Designing an antibody against an archaeal dephospho-CoA kinase

The target was the GTP-dependent dephospho-CoA kinase of Pyrobaculum arsenaticum. The site spanned several surface loops and neighbouring pieces of helix and strand.

Target sequence: MTCYKLSRRRDLFAFPYPLTVWRDPPRSVEVVRDFVESYDIRHIYTVGDVVTRNFLEYGLAPTSVAVDEKTRRGIKVEGLGLYKRVIRVNNPPGYITEEAWAAVEEAVEGGVLIKVDGEEDMLSLAFIKLAPPRSVVAYGHYLGALVAIPVDWYRDSILRLFNYLEQCQQKA

Starting antibody Fv: VH: EVQLLESGGDLVQPGGSLRLSCAASGFTFSSYAMSWVRQAPGKGLEWVSAISGSGGRTNYADSVKGRFTISRDNSQNTLYLQMNSLRVEDTAVYICAKDWGYSYGYFDYWGQGTLVTVSS VL: DIQMTQSPSSLSASVGDRVTITCRASQGISSWLAWFQQKPGKAPKSLIYAASKLQSKVPTQFSGSGSGTDFTLTISSLQPEDFATYYCQQYYDYPYTFGGGTKVEIK

Predicted complex (target, then binder):
């Protein structure tokens, strides 16, 4: 798995890709739940502490989760103890490191809590790339919306973002 | 700790009705699908029914469709199975099973079961 | 409905033996298959998910392999506590279905 870092066109990474839900929880979670039930989605991945807490609290258990545990308000995420496989990775801001790739590769099979030292937001791209069919990858938009990517419909479009990443140098 | 405790199994006559309950604890009940699985004496496992976390979607094995109704009360953390028009072949231990996720399909926790006997 | 054909239906083995149990799906189910262990009078216990991934706290003598239609559970060195009945289960589509079971007995 190749290390990547964000290089240019940062605006494209902030674009509110479909499905973007401009509602406060629990209503934001309810929209995704209706989609999950309607299209027989089998895997739900959350990236970020707030998204993960909202999904667990408002009735939509993720298959695997990635969190950094440095929430701005000291938000405690209840229910993480049900993820028996815990993987800790280092992932600097704007990166998808080799260890982050390896963690996501395991997590797409389910039951994994990834604890990120650094920032977890770029791991959403790794989930979108590696998730099996019938998956949704959910993360928070910086303007407060919930983004939920159904990979069967949007994987290829979102993966074009890799054109704006650089491969990382091998560390000594 | 996740716990699933079934109750309501009994001896009933063919054509009778019975309601099973499963009390759940140790997880956010409404976030997970739940299933009933049954096992006839000396036989293998048979999936019976599933319900989504919200209760908005249900699925049934063909052998019970139209006779059994799965439901849940998320305020009481309880799963139910209403069994009507019972037949001798419905005799089994009925086991409550927790889905690993909202709709993953793999069961990570199981109850001990409750015995339903249908005989004249 | 996806039929799961499990074999053998029973086997006799000694402690230390390598045991292989197979499960065949009537159509492709990708890797969406689980293995469960059940002892008499007890609830099933989860062993393997996603065809090959070991559930938390499951001993390493258990392993799973396969994808598509043909799947195998292997017990590399049978222990006294491994005498039980084993079931495969597909979770690809409703209705979810189990194999008929394999009873592993002491020789």
């Amino acid at each position: 798995m190749t290390c990547y870092k964000l290089s240019r066109r940062r605006d494209l990474f902030a674009f509110p890709y479909p499905l973007t839900v401009w509602r406060d929880p629990p209503r934001s979670v309810e929209v995704v739940r209706d989609f999950v039930e309607s299209y027989d989605i089998r895997h739900i991945y959350t990236v970020g502490d707030v998204v993960t807490r909202n999904f667990l609290e408002y009735g939509l258990a993720p298959t695997s989760v990635a969190v950094d545990e440095k929430t701005r308000r000291g938000i405690k995420v209840e229910g993480l103890g049900l993820y028996k496989r815990v993987i800790r990775v280092n992932n600097p801001p704007g990166y998808i490191t080799e260890e982050a790739w390896a963690a996501v590769e395991e997590a797409v099979e389910g039951g994994v809590l990834i604890k990120v030292d650094g920032e977890e937001d770029m791991l959403s791209l790794a989930f979108i790339k590696l998730a099996p069919p019938r998956s949704v990858v959910a993360y928070g938009h910086y303007l407060g919306a919930l983004v939920a990517i159904p990979v069967d419909w949007y994987r290829d479009s979102i993966l074009r973002l890799f054109n704006y990443l650089e491969q990382c140098q091998q560390k000594a | 700790e996740v716990q699933l405790l079934e109750s309501g199994g009994d001896l009933v006559q063919p054509g009778g009705s019975l309601r099973l309950s499963c009390a759940a604890s140790g997880f956010t009940f409404s976030s997970y699908a739940m299933s009933w699985v049954r096992q006839a004496p000396g036989k293998g496992l048979e999936w019976v029914s599933a319900i989504s976390g919200s209760g908005g979607r249900t699925n049934y094995a063909d052998s019970v469709k139209g006779r059994f109704t799965i439901s849940r009360d998320n305020s009481q953390n309880t799963l139910y199975l209403q069994m009507n028009s019972l037949r001798v072949e419905d005799t089994a231990v009925y086991i409550c099973a927790k889905d690993w996720g909202y709709s993953y399909g793999y069961f990570d926790y199981w109850g001990q079961g409750t015995l339903v006997t249908v005989s004249s | 409905d996806i039929q799961m054909t499990q074999s053998p239906s029973s086997l006799s083995a000694s402690v230390g033996d390598r045991v292989t149990i197979t499960c065949r799906a009537s159509q492709g189910i990708s890797s969406w298959l689980a293995w469960f262990q059940q002892k008499p009078g007890k609830a099933p216990k989860s062993l393997i998910y996603a065809a090959s991934k070991l559930q938390s706290k499951v001993p390493t003598q258990f392993s799973g392999s396969g994808s598509g239609t043909d799947f195998t559970l292997t017990i590399s060195s049978l222990q006294p506590e491994d005498f039980a009945t084993y079931y495969c289960q597909q979770y690809y589509d409703y209705p979810y279905t189990f194999g008929g079971g394999t009873k592993v007995e002491i020789k």

All structures and binding outcomes here were computational predictions, and none was measured. Numbering runs sequentially along each chain. Antibody residues are marked VH or VL, and unmarked residues belong to the target.

In the starting model, VH Ser52, Ser54 and Tyr102 hydrogen-bonded to Glu37, while VL Asp93 formed salt bridges with Arg42 and Arg134.

Trial 1 changed VH glycine 101 to alanine and VH serine 103 to tryptophan. In predicted binding, this was an improvement over the start, and both changes were kept. VH Ala101 only grazed Ala61, Pro62 and Thr63. VH 103 exchanged a hydrogen bond to the Ile41 backbone for one from its own backbone to Arg42, and its neighbours VH Tyr102 and VH Tyr104 gained backbone bonds to Ala61 and Arg42, respectively. The whole loop may have settled better, though neither change could be credited alone.

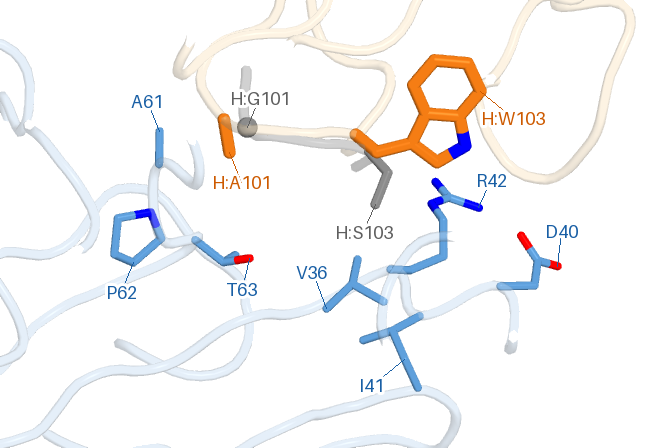
VH serine 103 to tryptophan and VH glycine 101 to alanine, with old side chains gray, new ones orange, and target residues including Arg42 and Ala61 blue. Only one of the repeated predictions is pictured each time, with dashes for its possible hydrogen bonds; the discussion ignores those that don't recur across predictions.

Trial 2 changed VH serine 52 to asparagine and VH tyrosine 104 to histidine. I'd call the pair a predicted loser for binding, and it was dropped. VH Asn52 preserved the bond to Glu37. VH His104 hydrogen-bonded to His43 but gave up the tyrosine's packing against His43 and Thr63 and its bond to the Glu109 backbone, perhaps because the smaller ring could not span that distance.

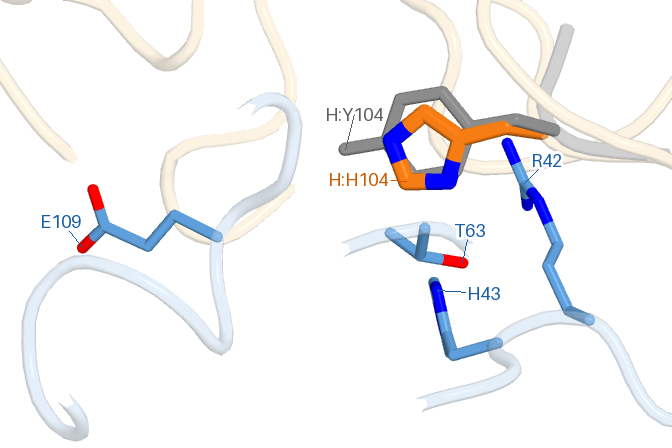
VH tyrosine 104 to histidine, with Arg42, His43, Thr63 and Glu109.

Trial 3 changed VL tyrosine 92 to aspartate and VL aspartate 93 to serine. These were predicted to leave complex formation about the same and were not kept. VL 92 still bonded to Arg42 through its backbone, which needs no particular side chain, and VL 93 had no lasting contact just before or after the change.

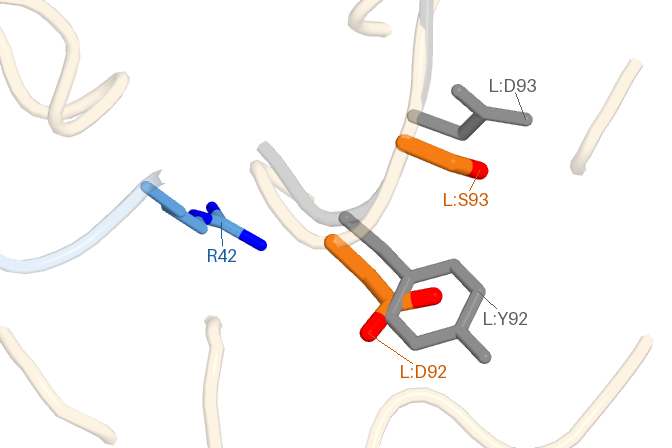
VL tyrosine 92 to aspartate and VL aspartate 93 to serine, beside Arg42.

Trial 4 changed VH tryptophan 103 to phenylalanine and VL serine 56 to aspartate. For modelled binding, this was neither a gain nor a loss against the best design so far, which stood. VH Phe103 rested against Val36, Glu37 and Arg42, and VL 56 stayed against Lys84. VH Arg57 lost its salt bridge to Asp40, possibly offsetting the new packing.

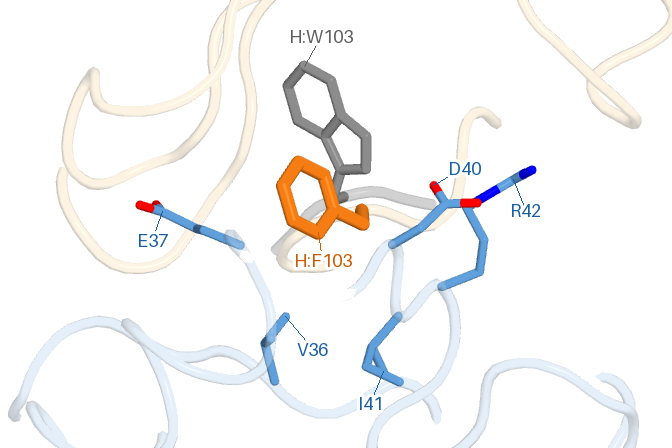
VH tryptophan 103 to phenylalanine, near Val36, Glu37 and Arg42.

Trial 5 changed VH threonine 28 to lysine, VH alanine 101 to phenylalanine and VL serine 56 to aspartate. I'd call this set a predicted winner, and it became the best design so far. Where alanine had hardly reached the target, VH Phe101 nestled among Pro62, Thr63, Leu82, Tyr83 and Gly111. VH Lys28 bonded to the Glu57 backbone, VH Trp100 gained a bond to the Leu82 backbone, and VL Asp56 remained against Lys84. Covering a largely nonpolar patch plausibly helped outweigh the hydrogen bonds that VH Ser31 lost.

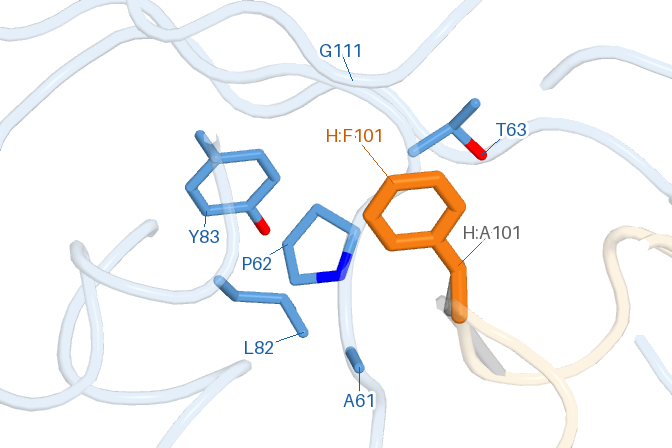
VH alanine 101 to phenylalanine, with Pro62, Thr63, Leu82, Tyr83 and Gly111.

Trial 6 changed VH lysine 28 to threonine, VH phenylalanine 101 to leucine and VL glutamine 55 to glutamate. In the model, this slightly disfavored complex formation, and it was set aside. VH Leu101 retained Thr63 and Leu82 but lost Pro62, Tyr83 and Gly111, while VH Thr28 let go of Glu57. A new salt bridge from VL Glu55 to Lys84 may have softened those losses.

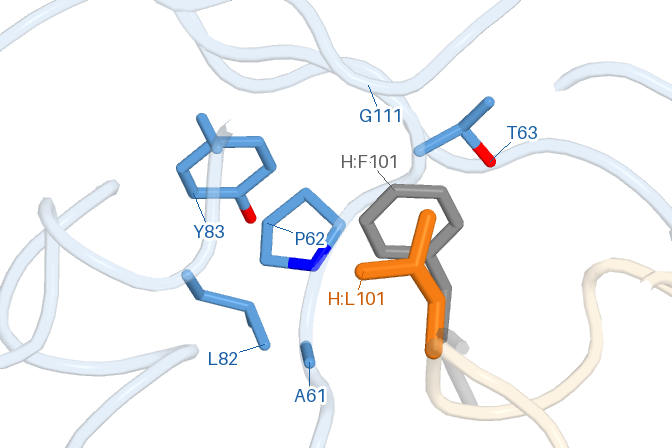
VH phenylalanine 101 to leucine, with Pro62, Thr63, Leu82 and Tyr83.

Trial 7 again changed VH lysine 28 to threonine and VH phenylalanine 101 to leucine, now with VL aspartate 56 to serine. Predicted binding took a step backward from the best design so far, and nothing was kept. The same contacts disappeared at VH 28 and VH 101, and VL Ser56 only brushed Lys84. The clearer drop than in trial 6 suggested that acidic side chains near this lysine were useful.

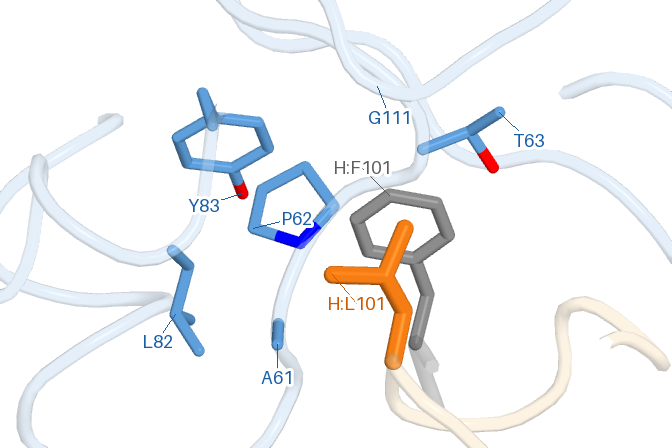
VH phenylalanine 101 to leucine, near Thr63, Leu82 and Gly111.

Trial 8 changed VL serine 30 to arginine, VL glutamine 55 to glutamate and VL tyrosine 92 to aspartate. I'd call these neutral for predicted binding, and they were not adopted. VL Arg30 reached Pro132 and Pro133, VL Glu55 paired with Lys84, and VL Asp92 added a salt bridge to Arg134. Some contacts with Arg33, Gly59 and Glu106 were lost elsewhere, but it was unclear why such well-matched charges brought no gain.

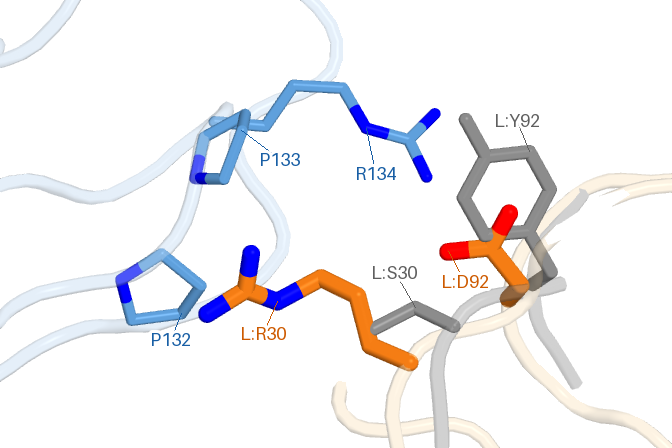
VL tyrosine 92 to aspartate and VL serine 30 to arginine, with Pro132, Pro133 and Arg134.

Trial 9 changed VH lysine 28 to threonine, VH phenylalanine 101 to serine and VL aspartate 56 to serine. These were predicted to disfavor complex formation and were discarded. Small, polar VH Ser101 merely skimmed the patch the ring had covered, and VH Thr28 lost the Glu57 bond, while VL Ser56 still touched Lys84. VH Ser31 recovered its hydrogen bonds, apparently without making up the difference.

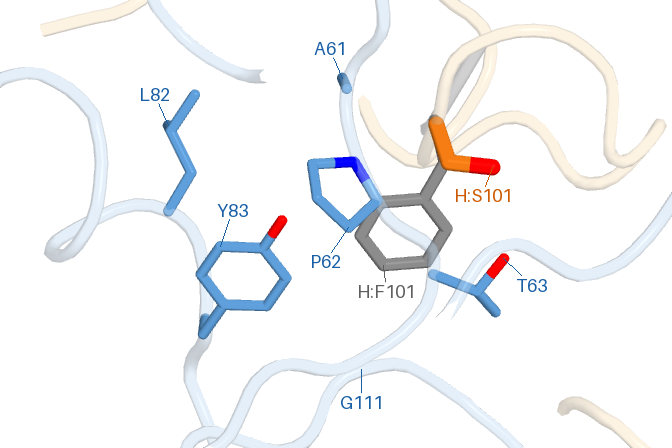
VH phenylalanine 101 to serine, with Ala61, Pro62, Thr63 and Leu82.

Trial 10 changed VH serine 30 to arginine and VH tryptophan 103 to phenylalanine, along with VL serine 30 to arginine, VL glutamine 55 to glutamate and VL tyrosine 92 to aspartate. In computed binding, this was a slight improvement over the best design so far, and all were carried forward. VH Arg30 bonded to the Glu57 backbone and lay against Tyr58, where serine had only grazed Gly59. VH Phe103 matched the tryptophan's packing. The VL changes again reached Pro133 and formed salt bridges with Lys84 and Arg134. Since that VL set had been neutral alone, the VH changes probably tipped the balance, perhaps in concert with it.

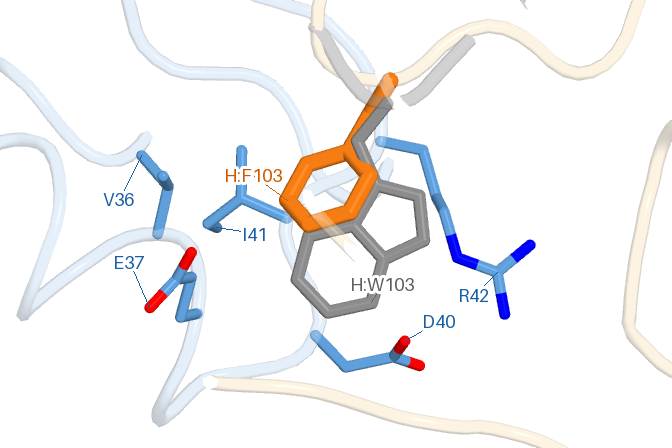
VH tryptophan 103 to phenylalanine, with Val36, Glu37, Asp40 and Arg42.

Trial 11 changed VH arginine 30 to tyrosine and VH arginine 57 to histidine. The pair left modelled complex formation essentially unaffected and was not kept. VH Tyr30 preserved the bond to the Glu57 backbone and leaned on Gly59 instead of Tyr58. VH His57 held on to Glu37 but lost Asp40. That salt bridge seemed dispensable here, although new contacts between VL Tyr96 and Arg42 may have compensated.

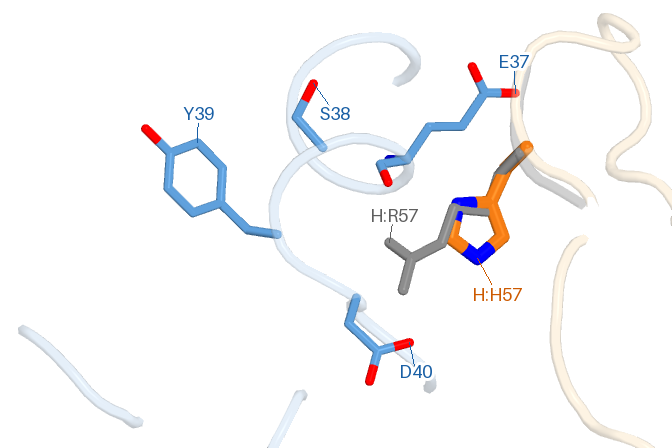
VH arginine 57 to histidine, near Glu37 and Asp40.

Trial 12 changed VH lysine 28 to threonine, VH arginine 30 to serine and VH asparagine 59 to tyrosine. I'd call this a narrow loser in predicted binding, and it was dropped. The shorter residues at VH 28 and VH 30 lost their bonds to the Glu57 backbone, and the packing against Tyr58 went too. VH Tyr59 hydrogen-bonded to Asp40, whereas the asparagine had lacked a steady partner.

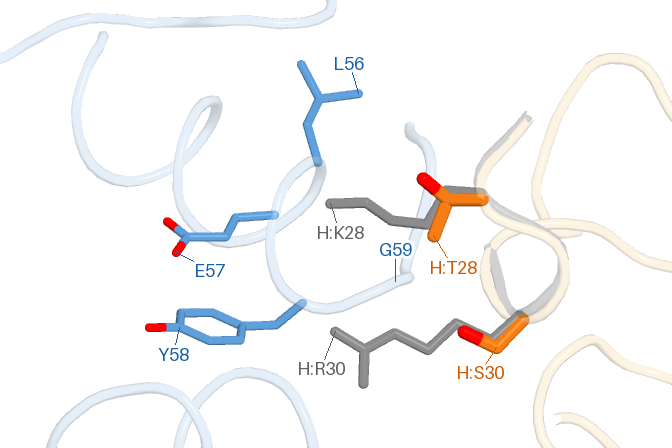
VH arginine 30 to serine and VH lysine 28 to threonine, with Glu57, Tyr58 and Gly59.

Trial 13 changed only VH asparagine 59 to tyrosine. It was predicted to make little difference to complex formation, so the best design so far stood. The bond to Asp40 appeared again, while VH Arg57 stopped packing against that residue. This pointed to the changes at VH 28 and VH 30, taken together, as the likely cost in trial 12.

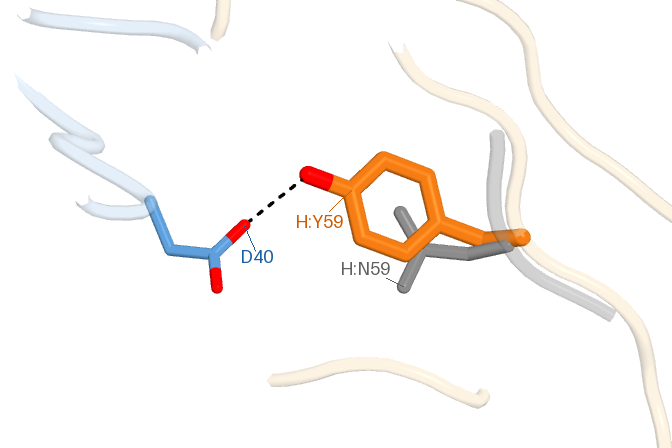
VH asparagine 59 to tyrosine, beside Asp40.

Trial 14 changed VH tryptophan 100 to serine and VL alanine 50 to arginine. For expected binding, this was a step backward from the best design so far, and neither was kept. VL Arg50 turned a glancing contact with Glu109 into salt bridges with Glu106 and Glu109 and a bond to the Gly110 backbone. VH Ser100, however, lost the tryptophan's entire hold on Leu82, Lys84 and Gly111. The new charge pairs probably could not replace the broad ring, though neither change was tried alone.

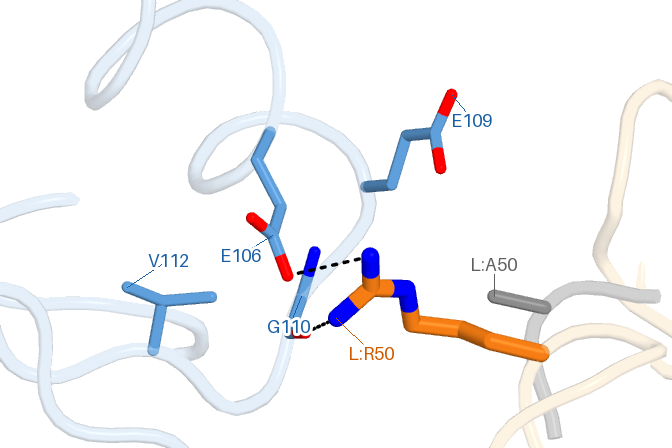
VL alanine 50 to arginine, with Glu106, Glu109 and Gly110.

The best design overall came from trial 10, with a confidently modelled interface and far better predicted binding than the start. It carried Lys28, Arg30, Phe101 and Phe103 in VH, and Arg30, Glu55, Asp56 and Asp92 in VL.

Final sequence: VH: EVQLLESGGDLVQPGGSLRLSCAASGFKFRSYAMSWVRQAPGKGLEWVSAISGSGGRTNYADSVKGRFTISRDNSQNTLYLQMNSLRVEDTAVYICAKDWFYFYGYFDYWGQGTLVTVSS VL: DIQMTQSPSSLSASVGDRVTITCRASQGIRSWLAWFQQKPGKAPKSLIYAASKLEDKVPTQFSGSGSGTDFTLTISSLQPEDFATYYCQQYDDYPYTFGGGTKVEIK

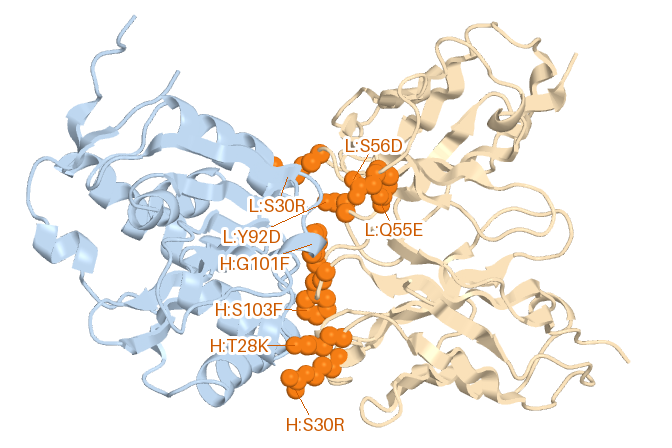
The final complex, with the target pale blue, the antibody pale orange and side chains that differ from the start as orange spheres.

Against this target, the predictions favored an aromatic run from VH 100 to VH 104: tryptophan against Leu82 and Lys84, phenylalanine on the patch around Pro62 and Tyr83, tyrosine bonding to Glu37, phenylalanine or tryptophan beside Val36 and Arg42, and tyrosine spanning His43 and Glu109. Around that core, they more tentatively favored long side chains at VH 28 and VH 30 that could donate hydrogen bonds to the Glu57 backbone, and acidic residues at VL 55 and VL 56 near Lys84. They disfavored the designs that shrank the rings at VH 100, VH 101 or VH 104, always alongside other changes, and gave little reward for extra polar contacts with Asp40 or Arg134.